Q: What chemical problem does this site pose?

A: The target is cytidylate kinase from Nitrososphaerota. The site spans a helix, a neighboring strand and their loops, mixing greasy side chains with charges and exposed backbone. A binder has to cover the hydrophobic parts without leaving polar groups stranded. Every structure and binding effect discussed here is computed, not measured.

Q: The target sequence is MSKVVICVSGFAGSGKSTLCRKLAEALNLRYVSGGDGLKLLAIERGYSPGGEEWWETSEGFKFLEERLKNPEFDKEVDRKLLELAEEGNIVIDSWVLPWLYKGGFNIWLKAKPEVRAKRLSERSKVSVEEARKMLQRRDRESSDLYRRLYGIELGKDFEPFHLILDTSNLDEESVFKIALTAVREFFKL

The starting minibinder, 63 residues long, is QEFDDEEGDERVISMFEKLKEVVKEILEERGDDDDLDEEELEEKVARWPGKRLYERYKKIKKR

How does F3→W/W48→Y change its predicted affinity for the target?

A: It probably raises it, making this the running best. In the binder's opening loop, W3 rests on target F186 as F3 did. In its second helix, W48 only grazed target L163, whereas Y48 lies against L165, L170 and I178 and forms a backbone hydrogen bond with I164. The smaller ring may settle more easily beside the strand, though the two changes cannot be separated.

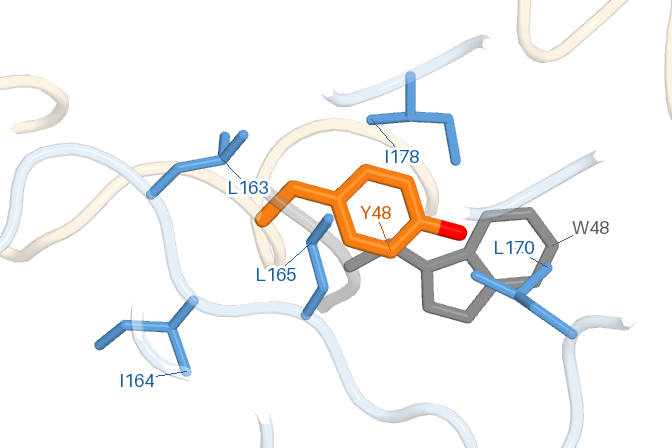
W48→Y is shown near target L163, I164, L165, L170 and I178, with the old side chain gray, the new one orange and the target's residues blue. Each close-up shows one of several predicted models, with close polar atoms joined by dashes; the description keeps to bonds found in a majority of the models.

Q: I need a binder at least as good as the running best. Does K18→R/L53→M clear that bar?

A: No, it is predicted to fall short. In the binder's first helix, R18 adds a salt bridge to target E185, which K18 simply lay against. In the third helix, M53 meets target H162 more fully than L53. These apparent gains do not explain the decline.

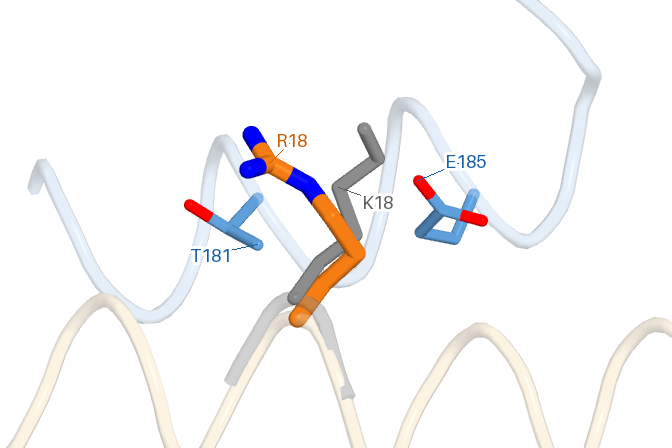
K18→R is shown beside target T181 and E185.

Q: Statement: I26→F/R47→H/R52→K would impair recognition of the target. True?

A: True, the prediction is a severe impairment. Binder F26 keeps the first helix on target S174 and I178 and also reaches K177, while binder E29 loses its salt bridge to K177. H47 gives up arginine's faint contacts. K52 trades a salt bridge with target E159 for hydrogen bonds to that loop's backbone. Crowding by the phenyl ring is one possible cause.

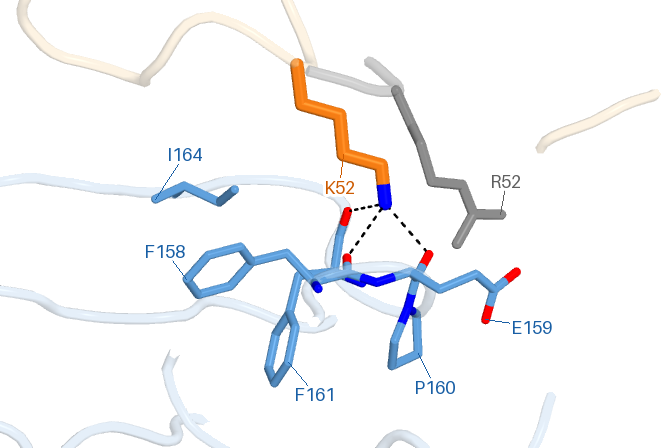
R52→K is shown near target F158, E159, P160 and F161, with the old binder overlaid on the new pose.

Q: Is the E2→P/P49→T variant predicted to bind less well than the running best?

A: No, much better binding is predicted, and both changes carry forward. Binder E2 had no stable contact, but P2 nestles against target P160, F161 and H162. T49 hydrogen-bonds through its backbone to target I164, where P49 only skimmed H162 and L163. Replacing proline frees a backbone NH, which may suit a strand edge. Binder W3 also moves from F186 to the backbone of H162, so the gain cannot be assigned to one contact.

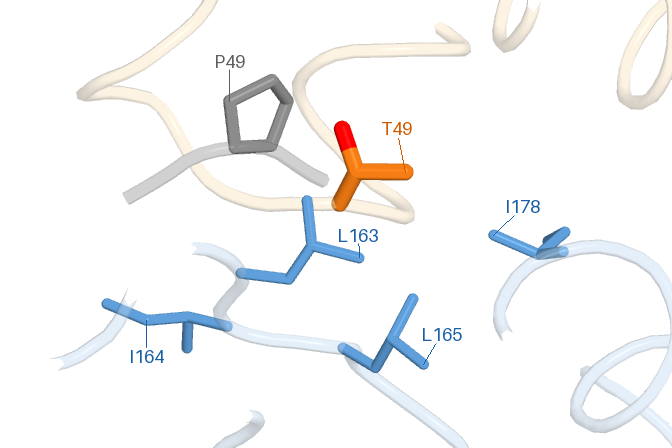
P49→T is shown near target L163, I164 and L165, with the old binder overlaid on the new pose.

Q: Consider W3→H/V22→Y. Does it raise, lower or preserve binding?

A: It is predicted to lower it sharply. Binder W3 lay on target H162, and V22 on K177, I178 and T181. The variant cannot be placed reliably, so its contacts are unknown. Tyrosine may be too bulky between the helices, or histidine too small to replace tryptophan.

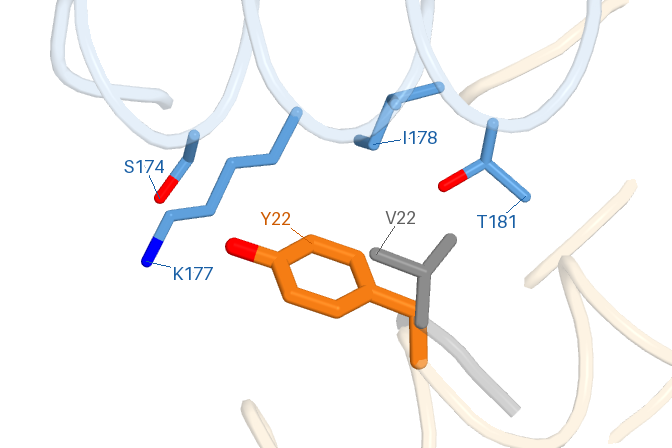
V22→Y is shown with target S174, K177, I178 and T181.

Q: Is binding gained or reduced with P2→R/T49→I?

A: Neither; predicted binding is about the same, so the running best stays. Binder R2 abandons proline's contacts, and I49 exchanges the backbone bond to target I164 for contact with L163. Meanwhile binder W3 returns to F186, and L19 meets I178 and T181. This extra hydrophobic contact may offset the losses.

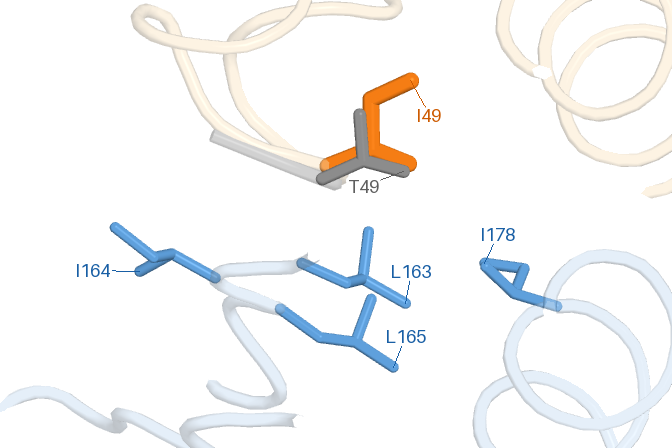
T49→I is shown near target L163, I164, L165 and I178.

Q: How does P2→A/M15→E change predicted affinity?

A: It probably leaves it about level, and neither change is kept. Binder A2 retains proline's contacts and adds a backbone bond to target E159. In the first helix, E15 covers target A182, E185 and F186 like methionine, and hydrogen-bonds to the F186 backbone. Its aliphatic stem may do enough of methionine's job despite the charge.

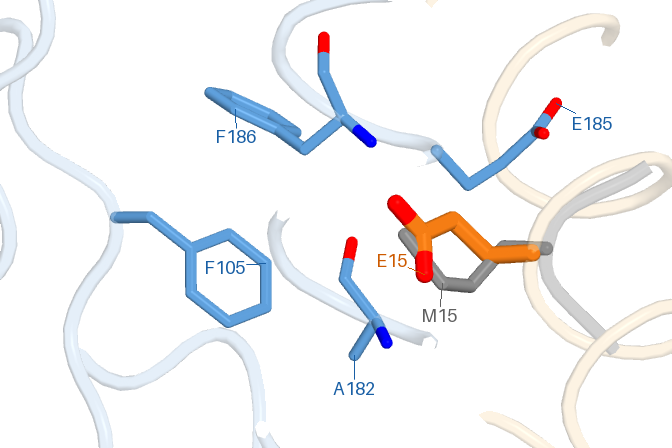
M15→E is shown with target F105, A182, E185 and F186.

Q: Does Q1→L/W3→E/T49→L at least match the running best?

A: No, it is expected to fall short. Binder L1 leaves target E159, E3 loses tryptophan's hold on H162, and P2 comes away too. L49 lacks the backbone bond to I164. Since the I49 variant lost that bond without a net penalty, the loosened opening loop is the likelier cause.

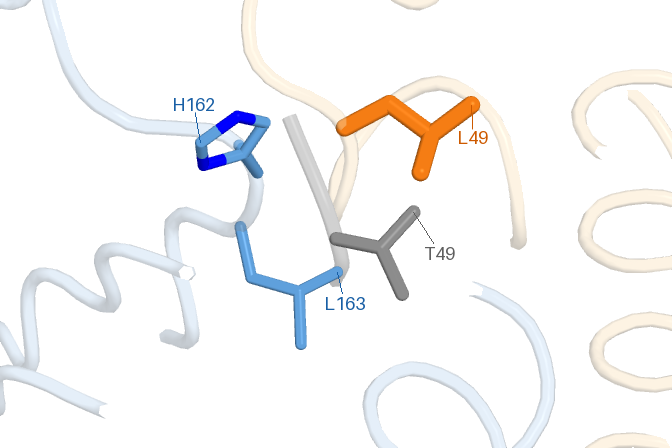
T49→L is shown near target H162 and L163, with the old binder overlaid on the new pose.

Q: Statement: I26→Q/L53→T would impair recognition. True?

A: True, and the predicted loss is large. Binder Q26 still touches target S174 and I178, adding a hydrogen bond to the S174 backbone. T53 just brushes H162, where leucine had no lasting contact, and binder P2 slips off P160 and F161. A polar amide may be a poor cover for I178, or threonine may unsettle the binder's third helix.

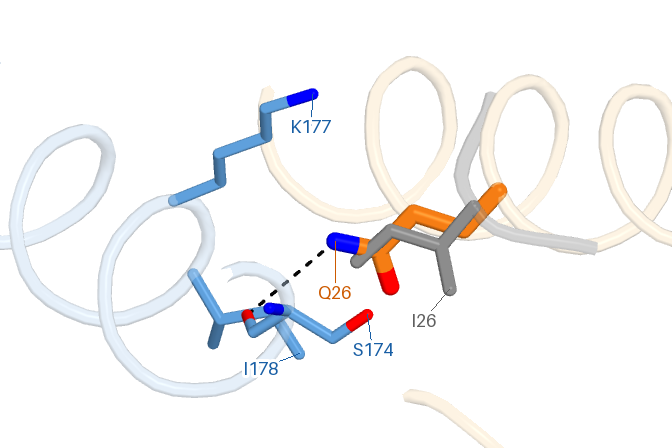
I26→Q is shown beside target S174, K177 and I178.

Q: Is weaker binding predicted for K18→G/Y48→W?

A: No, comparable binding is expected, and the running best stands. Binder G18 gives up most of lysine's contact with target E185, suggesting that contact matters little. W48 reproduces what Y48 does in the current pose, touching target L170 and bonding backbone to backbone with D166. Either ring seems acceptable here.

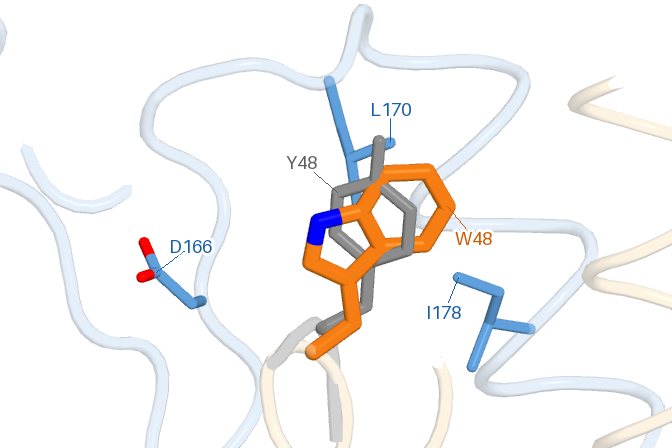
Y48→W is shown with target D166, L170 and I178.

Q: Consider R11→K/M15→I/R47→S. Does it raise, lower or preserve binding?

A: It raises predicted binding, and all three changes join the running best. Their own contacts hardly differ: binder K11 still hydrogen-bonds to the target F186 backbone, I15 covers A182, E185 and F186, and S47 only skirts D166. However, binder W3 gives up its bond to the H162 backbone and now lies against F105 and F186 as well as H162. The shorter side chains at 11 and 15 may make room for its ring, though no change is isolated.

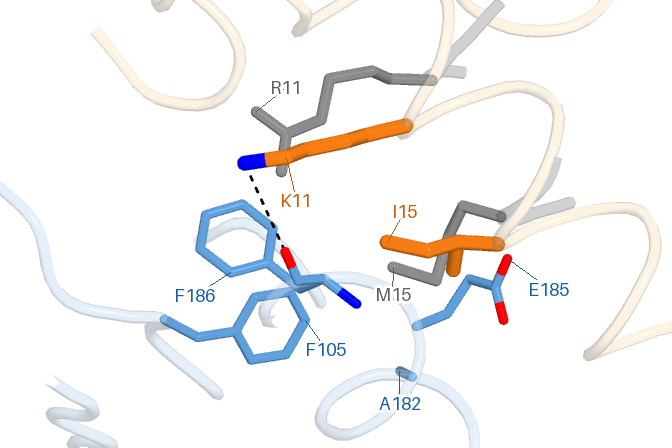
M15→I and R11→K are shown with target F105, A182, E185 and F186.

Q: Is binding gained or reduced with S14→N/R30→M?

A: Neither, by prediction, so both are set aside. Binder N14 stays against target E185 without serine's hydrogen bond. M30 loses arginine's bond to the backbone of target N169. Both bonds seem dispensable, perhaps because water can replace them.

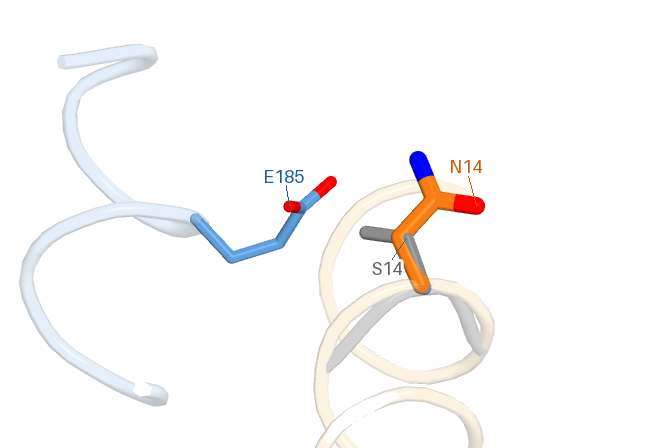
S14→N is shown beside target E185.

Q: How does Q1→S/S14→A change predicted affinity?

A: Probably very little, and the running best remains. Binder S1 hydrogen-bonds to target E159 through its backbone, standing in for glutamine. A14 touches E185 but has no hydroxyl to offer, again suggesting that the serine's bond is optional.

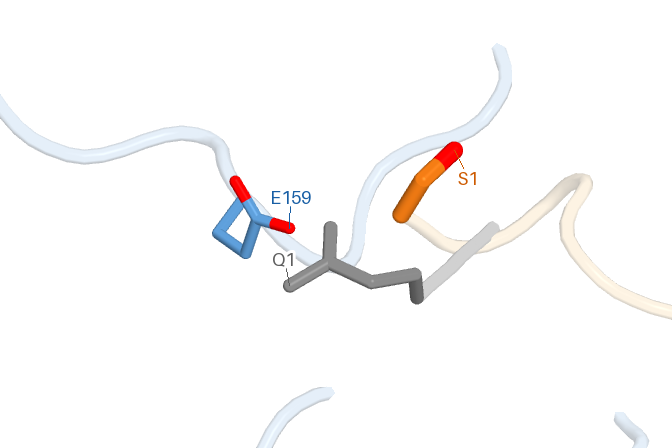
Q1→S is shown beside target E159.

Q: I need to keep the running best's predicted affinity. Does I13→L/L27→M manage that?

A: Yes, it is predicted to match it, but is not adopted. Neither position in the binder's first helix holds a contact with the target, before or after, and both stay hydrophobic. Small shifts elsewhere, including loss of binder T49's bond to target I164, have no evident net cost.

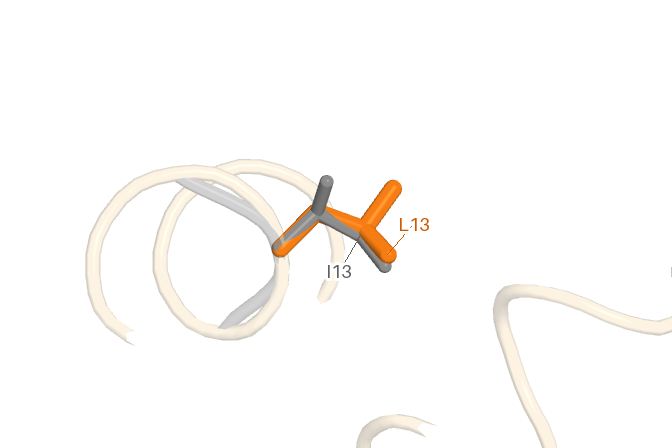
I13→L is shown, with no target residue near enough to draw.

Q: Statement: Q1→S/E29→K would impair recognition. True?

A: Not true; modelled recognition stays steady, and the running best is retained. Binder S1 again bonds to target E159. K29 replaces a salt bridge to target K177 with a nearby like charge. Since Q1→S was also in the neutral round with S14→A, this charge pair seems to contribute little, perhaps because flexible lysines can turn toward water.

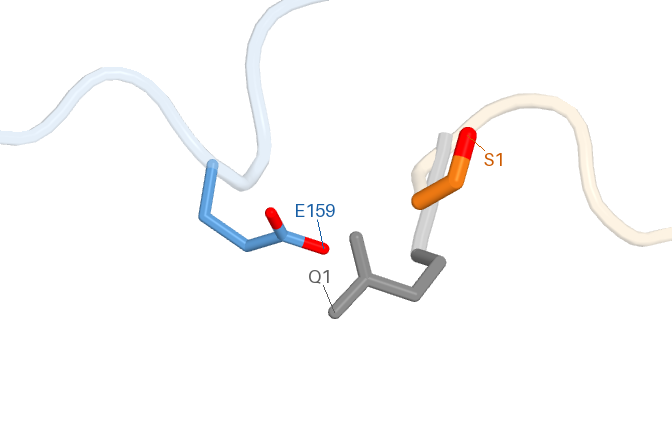
Q1→S is shown next to target E159.

Q: Is the I26→T/R30→L/R52→F variant expected to bind less well?

A: Yes, weaker binding is predicted. Binder T26 loses isoleucine's contact with target I178, and L30 leaves N169. F52 rests on I164 but cannot supply arginine's hydrogen bonds to the F158 and F161 backbone. The N169 bond was already lost without penalty in the M30 variant, so suspicion falls on positions 26 and 52.

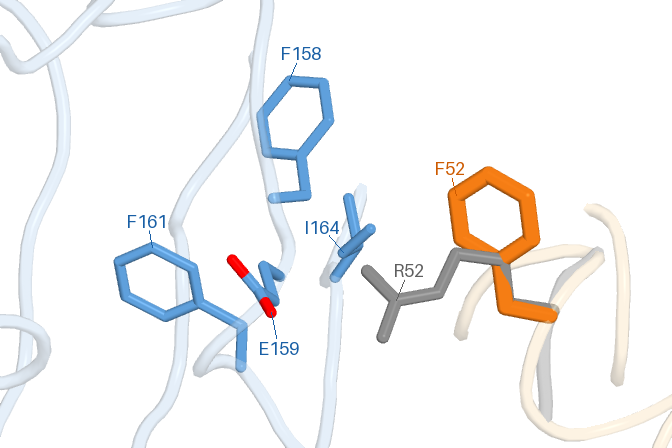
R52→F is shown with target F158, E159, F161 and I164.

Q: Consider Q1→R/Y48→R. Does it raise, lower or preserve binding?

A: It is expected to lower it. Binder R1 loses the hydrogen bond to target E159. R48 keeps the backbone bond to D166 but no longer covers L170, and a new salt bridge from binder R52 to E159 does not make up the difference. Tyrosine and tryptophan both cover L170, so the missing ring is a plausible cause.

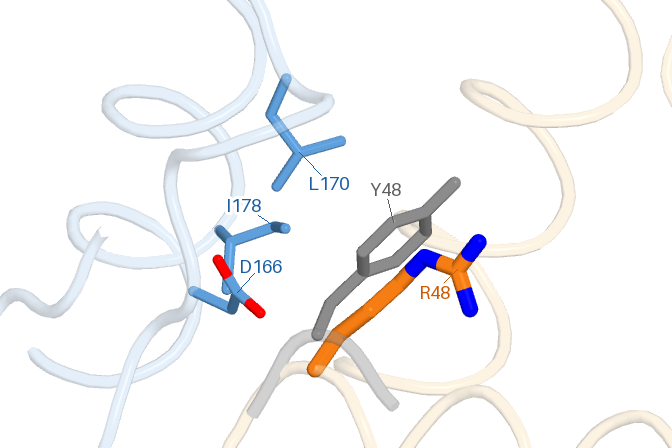
Y48→R is shown with target D166, L170 and I178.

Q: Is binding gained or reduced with W3→L/E7→W/I26→L?

A: Reduced, according to the prediction. Binder L3 vacates target F105, H162 and F186. W7 takes over that patch, but sacrifices glutamate's salt bridge to K188. L26 touches S174 and I178 as isoleucine did. The relocated ring may fit less well, or leucine's shape may suit the helix contact less.

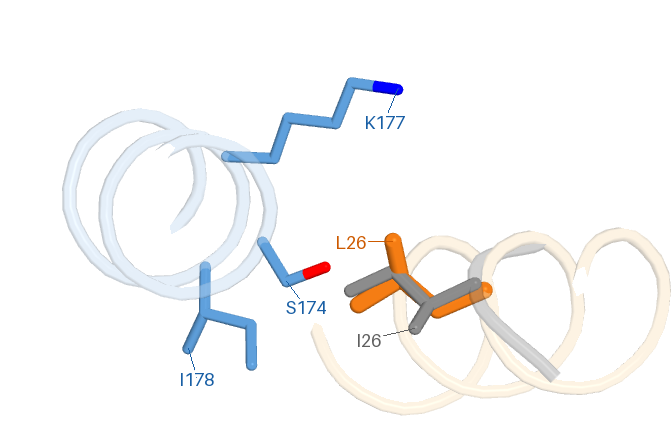
I26→L is shown beside target S174, K177 and I178.

Q: Which design is best overall?

A: The one carrying E2→P/F3→W/R11→K/M15→I/R47→S/W48→Y/P49→T. It has a confidently modelled interface and is predicted to bind far better than the start.

Its sequence is QPWDDEEGDEKVISIFEKLKEVVKEILEERGDDDDLDEEELEEKVASYTGKRLYERYKKIKKR

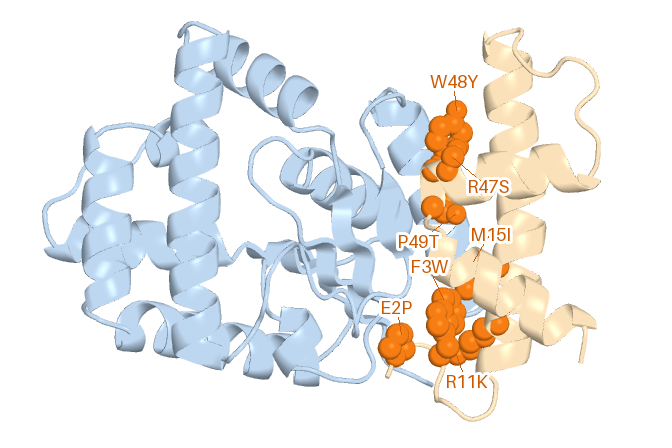
The final complex is shown with the target pale blue, the binder pale orange and side chains that differ from the start as orange spheres.

Q: What does this target want from a binder?

A: The predictions favor hydrophobic coverage with backbone hydrogen bonds alongside it. Binder I15, L19, V22, V23 and I26 form a compact aliphatic stripe against the target helix around I178, T181 and A182. Tryptophan at binder position 3 covers target F105, H162 and F186, and an aromatic ring at 48 covers L170. The backbone of binder residues 48 to 50 pairs with target I164 and D166, while binder R52 bonds to the backbone of F158 and F161.

Binder positions 1, 2, 14, 18, 29 and 30 accept at least some substitutions, and an added salt bridge is no guarantee of a predicted gain. The predictions argue against replacing W3, I26 or R52, putting a bulky ring at 22, or trading the ring at 48 for arginine. Those changes all came with others, so each warning is an inference.